Scientist: The target is a STAS/SEC14 domain-containing protein from Actinomycetota: MRCEWLEENGLRFLCVDYRGGLSKDEMLTLLEQQVGEVEAAGHGARVLILVDPNDRPHPDFLDAVKHAYRERMDPAGAKVAFVGVSGIGRSVVRGLQLMAGGLGALAFPARDKALEYLAR

The starting nanobody, numbered sequentially along its chain, is: QVQLQESGGGLVQAGGSLRLSCAASGNTSSIYWTGWYRQAPGKEREFVAGIFSSGTTSYADSVKGRFTISRDNAKNTVYLQMNSLKPEDTAVYYCAVNLKGRTSSRYFDPYWGQGTQVTVSS

The predicted pose of the binder on its target:
Amino acid sequence: MRCEWLEENGLRFLCVDYRGGLSKDEMLTLLEQQVGEVEAAGHGARVLILVDPNDRPHPDFLDAVKHAYRERMDPAGAKVAFVGVSGIGRSVVRGLQLMAGGLGALAFPARDKALEYLAR
Amino acid sequence: QVQLQESGGGLVQAGGSLRLSCAASGNTSSIYWTGWYRQAPGKEREFVAGIFSSGTTSYADSVKGRFTISRDNAKNTVYLQMNSLKPEDTAVYYCAVNLKGRTSSRYFDPYWGQGTQVTVSS
């Protein structure tokens, strides 16, 4: 499963795995699953997002991410940690960080740091 | 790669206190999280308390305010101070650690200790 609720380190979170060379359409489908799960959880969901550091996502996906975060993730109070971000992805995460609404979207070098952030 | 030795379990009256210890040896520099779980007869293992190497702590609702987790980095030992013990705290308590760089598991797969019995009598 690429989008599933896990429990690690006493922390319950949604894990969303974009790794493995997904097509644009696969990524867009996964994004909708991610957002749907966050909204269904009510408010304050904790989300771990895994990406390939060398992936170059299609521009249509990147636009959809920005829209989904502004319109759906941030209003649901989601706390988001990314692992594996580099290059253009780093700019996307920075953009998400700068959007209004008390956003908790940050990028981390490793899973352990991301989980620690989500646990705070 | 990591060996865990729990100690400090025993029999105690309700309202009493115990301190559990989890001493780690082996590849301890990779440990980023240590936690305590417990399992009563006929029940599933449940989370009790955890601590990240940074010092960030978390607790199950059932133990908040009564239990305190702490870390002695010099001894590679994590403690669980259990106060105001109740009969429902009776269980085998297990120490668990997660290591940096563990690959690809979709689920929680820590290293576990052998367990130490805690019995709280009325």

Colleague: Every structure and binding outcome here is computed rather than measured.

Scientist: The first candidate is F52Q/S54H/K100R/S105D. In the binder's CDR2, F52 rests against target N9, L115, E116 and A119, and S54 hydrogen-bonds to E116. In CDR3, K100 and S105 graze target D112 and R111, respectively. Is this variant worse than the starting design?

Colleague: Yes, it is predicted to be far worse, with no reliable binding pose. Losing the phenyl ring against the target's helix may contribute, but the substitutions can't be judged separately.

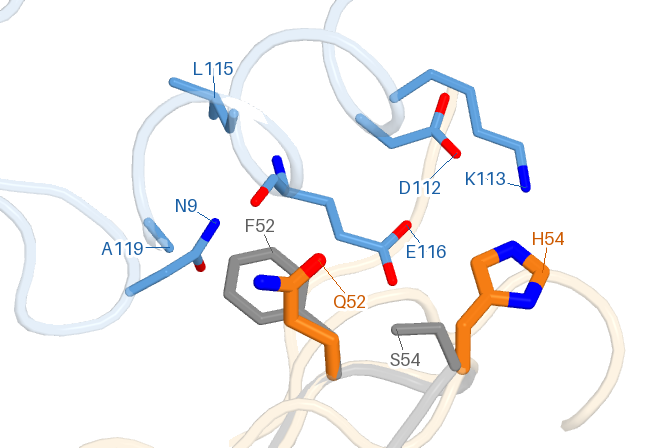
F52Q/S54H laid onto the earlier pose near target N9, L115, E116 and A119, with old side chains gray, new ones orange and target residues blue. Throughout, dashed lines are the polar contacts of just the one model drawn; only those that persist from model to model count as bonds in the text.

Scientist: F52M/S54N/T56S/N98T also changes CDR2's T56, which brushes target E116, A119 and R120, and CDR3's N98, which hydrogen-bonds to target N9. Does it affect binding?

Colleague: It seems to: predicted binding weakens greatly, and the placement becomes uncertain. Methionine is hydrophobic but lacks a flat ring, and threonine may be too short to reach N9.

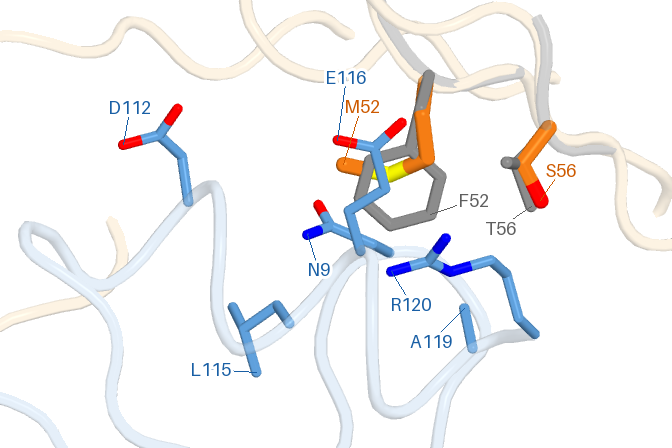
F52M/T56S laid onto the earlier pose near target N9, L115, E116, A119 and R120.

Scientist: In CDR1, Y32 hydrogen-bonds to target N9 and lies against N9 and D112. W33 touches N9 and bonds to its backbone. Would Y32N/W33S improve our hit?

Colleague: No, it is a large predicted setback, without a dependable pose. Small polar side chains probably can't replace the aromatic surface around N9.

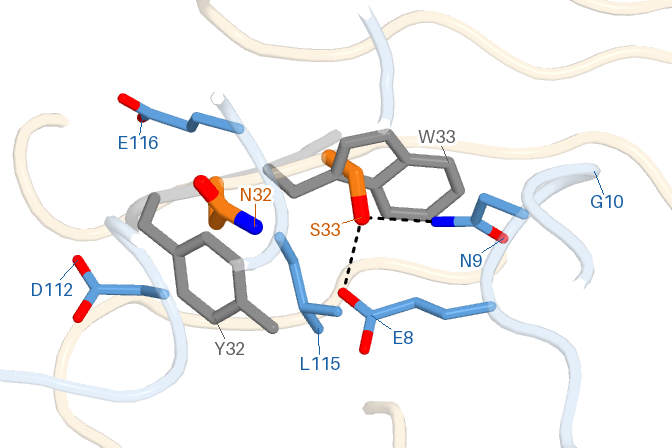
Y32N/W33S near target E8, N9, G10 and D112.

Scientist: Y32Q/S54N changes residues that hydrogen-bond to target N9 and E116. Tighter, looser or the same?

Colleague: Much looser, by prediction, and no convincing pose emerges. Both amides can form hydrogen bonds, but their reach and geometry may not suit these partners.

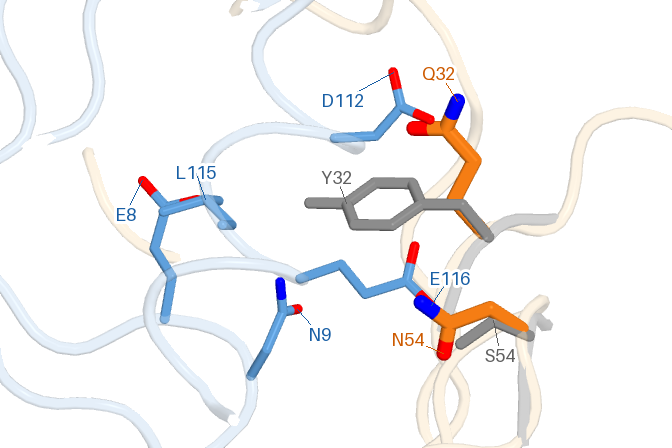
Y32Q/S54N laid onto the earlier pose near target N9, D112 and E116.

Scientist: Y32L/F52K replaces rings that both contact target N9. Is it worse than the best design so far?

Colleague: Yes, far worse in the prediction, with no trustworthy placement. Leucine lacks tyrosine's hydroxyl, and lysine may put a charge against the nonpolar target residues L115 and A119.

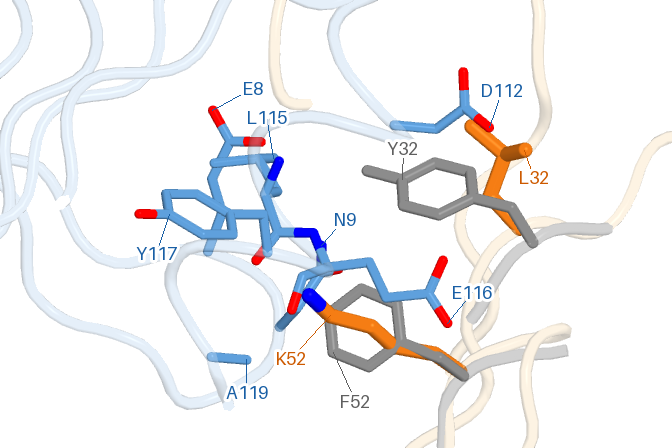
Y32L/F52K laid onto the earlier pose near target N9, D112, L115, E116 and A119.

Scientist: S54D/S58I changes the serine bonded to target E116 and another CDR2 serine that skims N9. Does binding change?

Colleague: It seems to: modelled binding weakens sharply, leaving the pose unresolved. Aspartate could repel E116, though isoleucine beside the polar N9 might also be responsible.

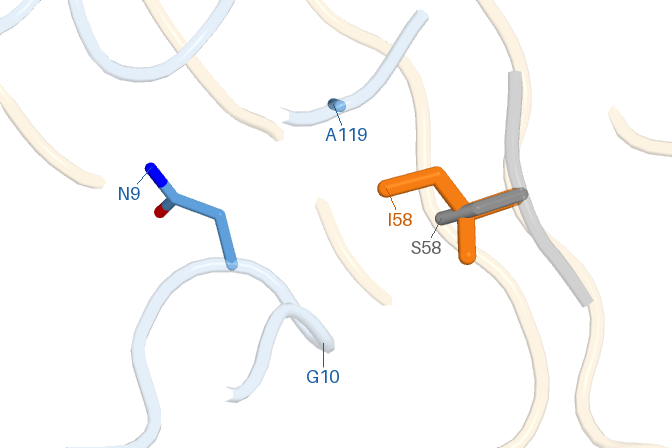
S58I laid onto the earlier pose near target N9, G10 and A119.

Scientist: Y32H/R106Y alters the tyrosine against target N9 and D112, plus a CDR3 arginine lightly touching target M1, E4 and L6. Would it improve our hit?

Colleague: No, a major setback is predicted, with no credible pose. Histidine may not reproduce tyrosine's reach, but the loss of arginine could matter too.

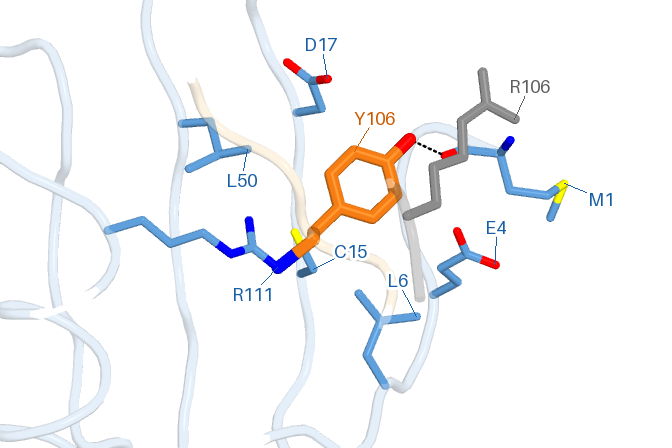
R106Y near target M1, E4, L6, C15 and D17.

Scientist: With N98F/S105V, the old residues bond to target N9 and graze R111, respectively. What's the verdict?

Colleague: Far looser, as computed, and the binder has no settled position. Phenylalanine can't supply the hydrogen bond and may crowd N9. The starting design remains the best so far.

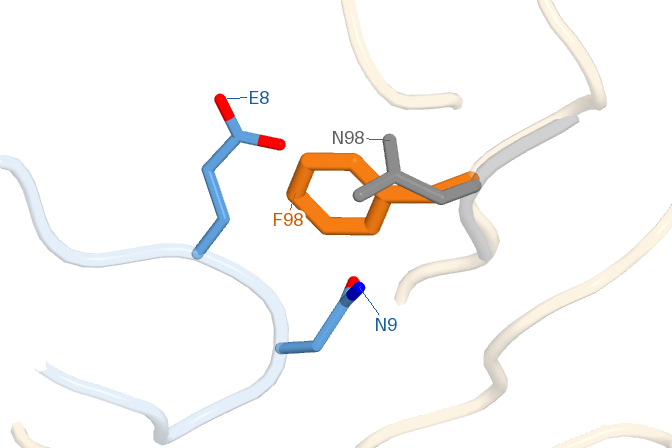
N98F laid onto the earlier pose near target E8 and N9.

Scientist: T56W/S58N changes CDR2 residues with only faint contacts, T56 to target E116, A119 and R120, and S58 to N9. Is this variant worse?

Colleague: No, it is predicted to be better, and both substitutions carry forward. W56 lies against target R120, and N58 hydrogen-bonds to the N9 backbone, although the binder's W33 loses its own bond to that backbone. An indole offers a broad face to arginine, and asparagine reaches farther than serine, so either could explain the gain.

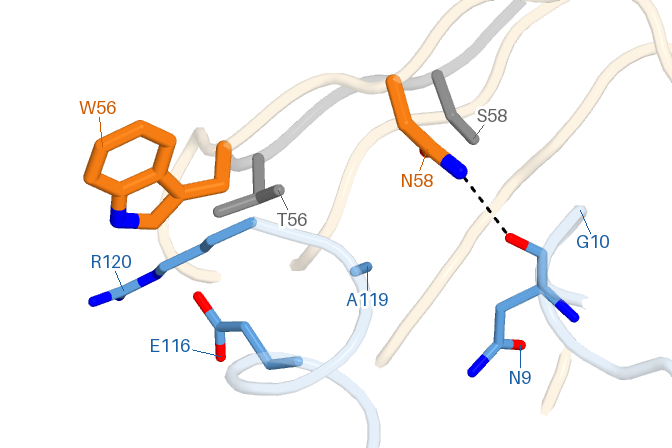
T56W/S58N near target N9, G10, E116, A119 and R120.

Scientist: On that design, consider S30N/S54Y/W56S/N98L. CDR1's S30 has no lasting contact, while S54, W56 and N98 engage target E116, R120 and N9, respectively. Is binding affected?

Colleague: It seems so: expected binding falls steeply, with no reliable pose. Serine gives up the ring against R120, leucine can't bond to N9, and tyrosine may be too bulky beside E116. Any of these could contribute.

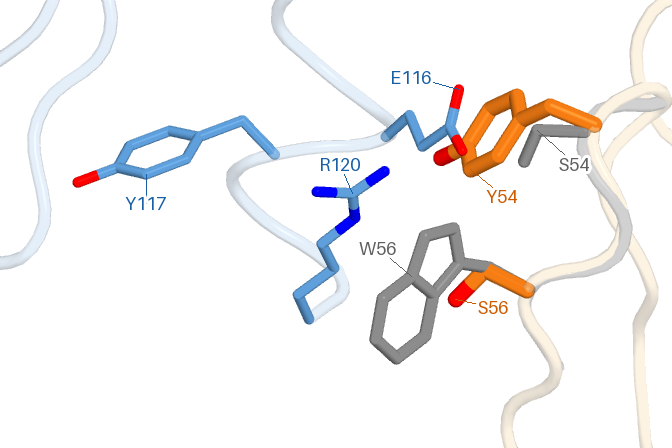
S54Y/W56S laid onto the earlier pose near target E116, Y117 and R120.

Scientist: In CDR3, T103 just reaches target R111, and D109 has no persistent contact. Would T103V/D109N improve our hit?

Colleague: No, it is predicted to be a lateral change, so neither is kept. V103 settles against R111, while N109 still has no regular partner. The added contact apparently counts for little.

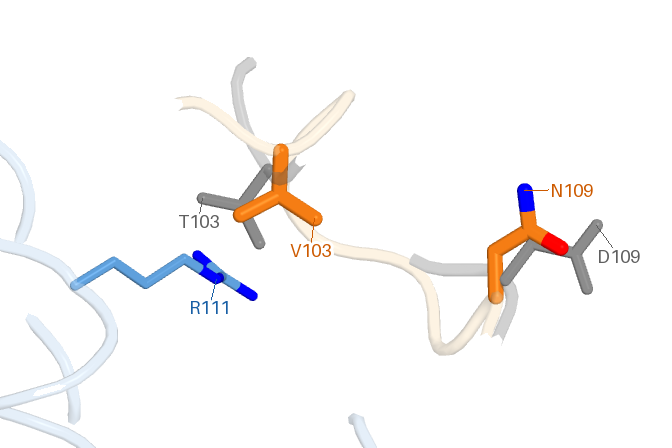
T103V/D109N near target R111.

Scientist: F52 now contacts target N9, E116 and A119, and CDR3's F108 rests on target E8. Is F52L/F108L tighter, looser or the same?

Colleague: Much looser in the prediction, with an uncertain pose. Every candidate replacing F52 has fared badly, suggesting its ring matters, though it is never changed alone.

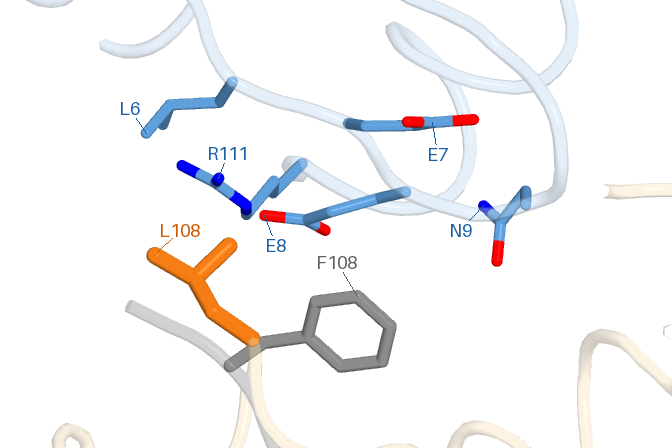
F108L laid onto the earlier pose near target L6, E7, E8 and R111.

Scientist: Y107Q/F108V changes that phenylalanine on target E8 and its neighbour, which hydrogen-bonds to target E4. Is it worse than the best design so far?

Colleague: No, it is computed to be better, and becomes the new best. Q107 contacts target L6 and bonds to the E7 backbone, while V108 only brushes E8 and R111. The binder's R106 gains contacts with target C15 and D17. Smaller side chains may let CDR3 settle differently. The ring at 108 appears dispensable, which points toward F52L in the previous candidate.

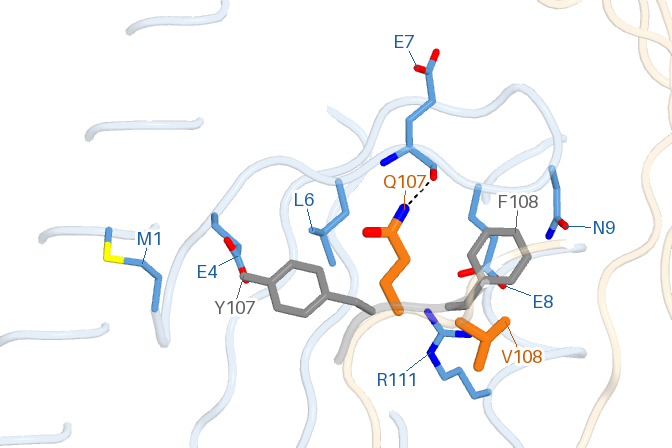
Y107Q/F108V near target E4, L6, E7, E8 and R111.

Scientist: Now take S104I/S105W/Q107Y/D109N. The S104 backbone bonds to target R19, S105 grazes R111, Q107 engages L6 and E7, and D109 has no stable partner. Does it affect binding?

Colleague: It seems to: predicted binding improves, and the whole set carries forward. I104 sits against target V83 and A110 and forms a backbone-to-backbone hydrogen bond with R111. W105 nestles against target R19, L50, P53 and V83, bonds to the V51 and V83 backbones, and uses its own backbone to bond to R111.

The restored Y107 now lies on target E8 and R111, and N109 remains unengaged. The binder's K100 gains contact with target D112, while R106 loses its bond to the M1 backbone and its contacts with C15 and D17. Covering the hydrophobic patch on the target's strands plausibly outweighs those losses, though no substitution is isolated.

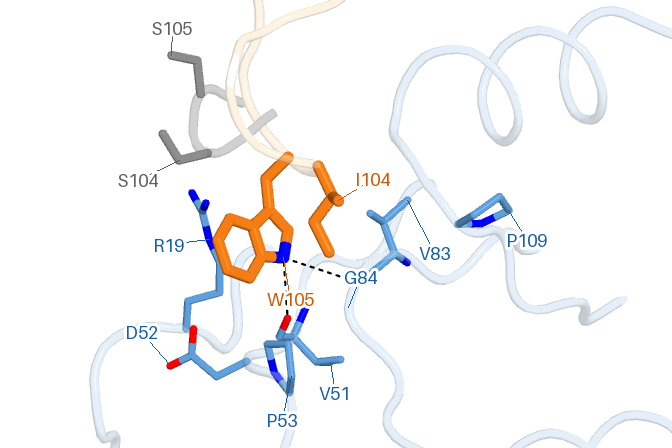
S104I/S105W near target R19, V51, P53 and V83, with the old binder laid onto the new pose.

Scientist: Next is Y32H/N58Q/I104F/Y107F. Y32 bonds to target E8 and N9 and touches D112, N58 bonds to the N9 backbone, I104 engages V83, A110 and R111, and Y107 contacts E8 and R111. Would it improve our hit?

Colleague: No, it is a large predicted setback, and the pose shifts. H32 touches D112 and bonds to its backbone, but loses E8 and N9. Q58 keeps its bond, F104 moves onto target L50 and R111, and F107 has no lasting contact.

The binder's W105 loses R19 and L50, and K100 loses D112, although W33 and framework Y37 gain bonds to the N9 backbone and E7, respectively. The bulkier F104 may displace W105, and histidine may anchor CDR1 less well.

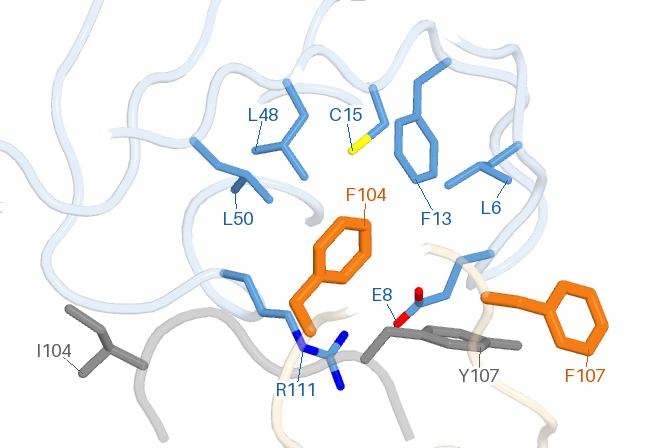
I104F/Y107F near target E8, L50 and R111, with the old binder laid onto the new pose.

Scientist: I104P/Y107F changes the same isoleucine on target V83 and A110 and the tyrosine on E8 and R111. What's the verdict?

Colleague: Looser, by prediction. P104 keeps the backbone bond with R111 but loses V83 and A110, and F107 retains only E8. The binder's W105 loses its bonds to the V51 backbone and to R111. Proline may constrain the loop unfavorably, and the tyrosine hydroxyl may help position its ring.

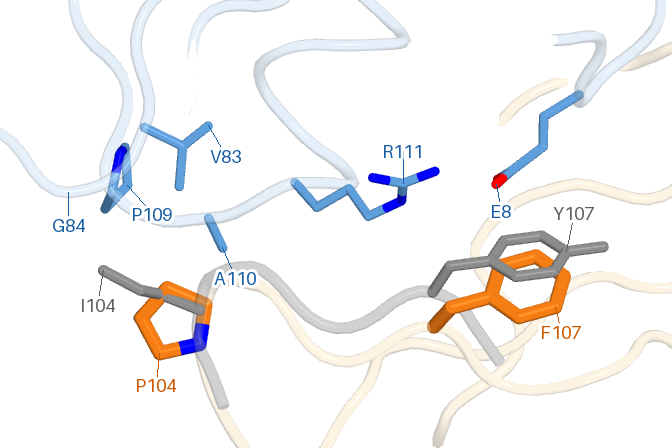
I104P/Y107F near target E8, V83, A110 and R111.

Scientist: Which design is best overall, and what does this target want?

Colleague: The best carries T56W/S58N/S104I/S105W/F108V/D109N, with tyrosine back at 107. It is predicted to bind far better than the start, with a confidently modelled interface. Its sequence is: QVQLQESGGGLVQAGGSLRLSCAASGNTSSIYWTGWYRQAPGKEREFVAGIFSSGWTNYADSVKGRFTISRDNAKNTVYLQMNSLKPEDTAVYYCAVNLKGRTIWRYVNPYWGQGTQVTVSS

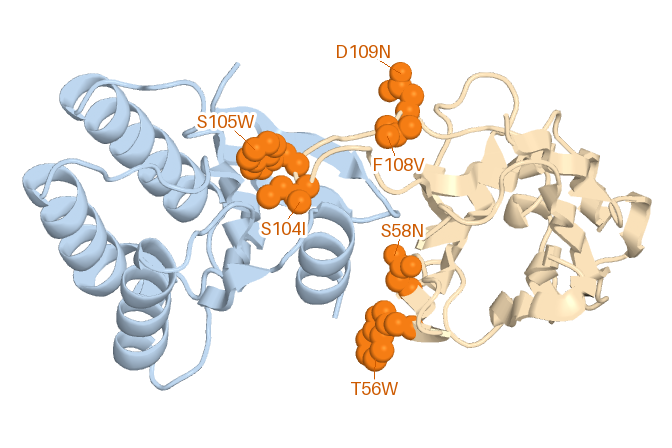
The final complex, with the target pale blue, the binder pale orange and side chains that differ from the start as orange spheres.

Colleague: The predictions favor surrounding the target's N9 loop with the binder's aromatic Y32, W33 and F52 and the hydrogen-bonding amides N58 and N98, with framework F47 against target G10. Along the target's helix, they favor the F52 ring against E116 and A119, a small hydroxyl at 54 for E116, and tryptophan at 56 for R120 just beyond.

In CDR3, they favor branched, hydrophobic I104 against target V83 and A110, and W105 covering the L50, P53 and V83 patch while bonding to nearby backbone. Y107 lies across target E8 and R111, and a small valine suffices at 108.

They argue against replacing the rings at 32, 33 and 52, enlarging or charging S54, removing the N98 amide, and using phenylalanine or proline at 104 alongside phenylalanine at 107. Because every candidate combines substitutions, these single-position preferences remain inferences.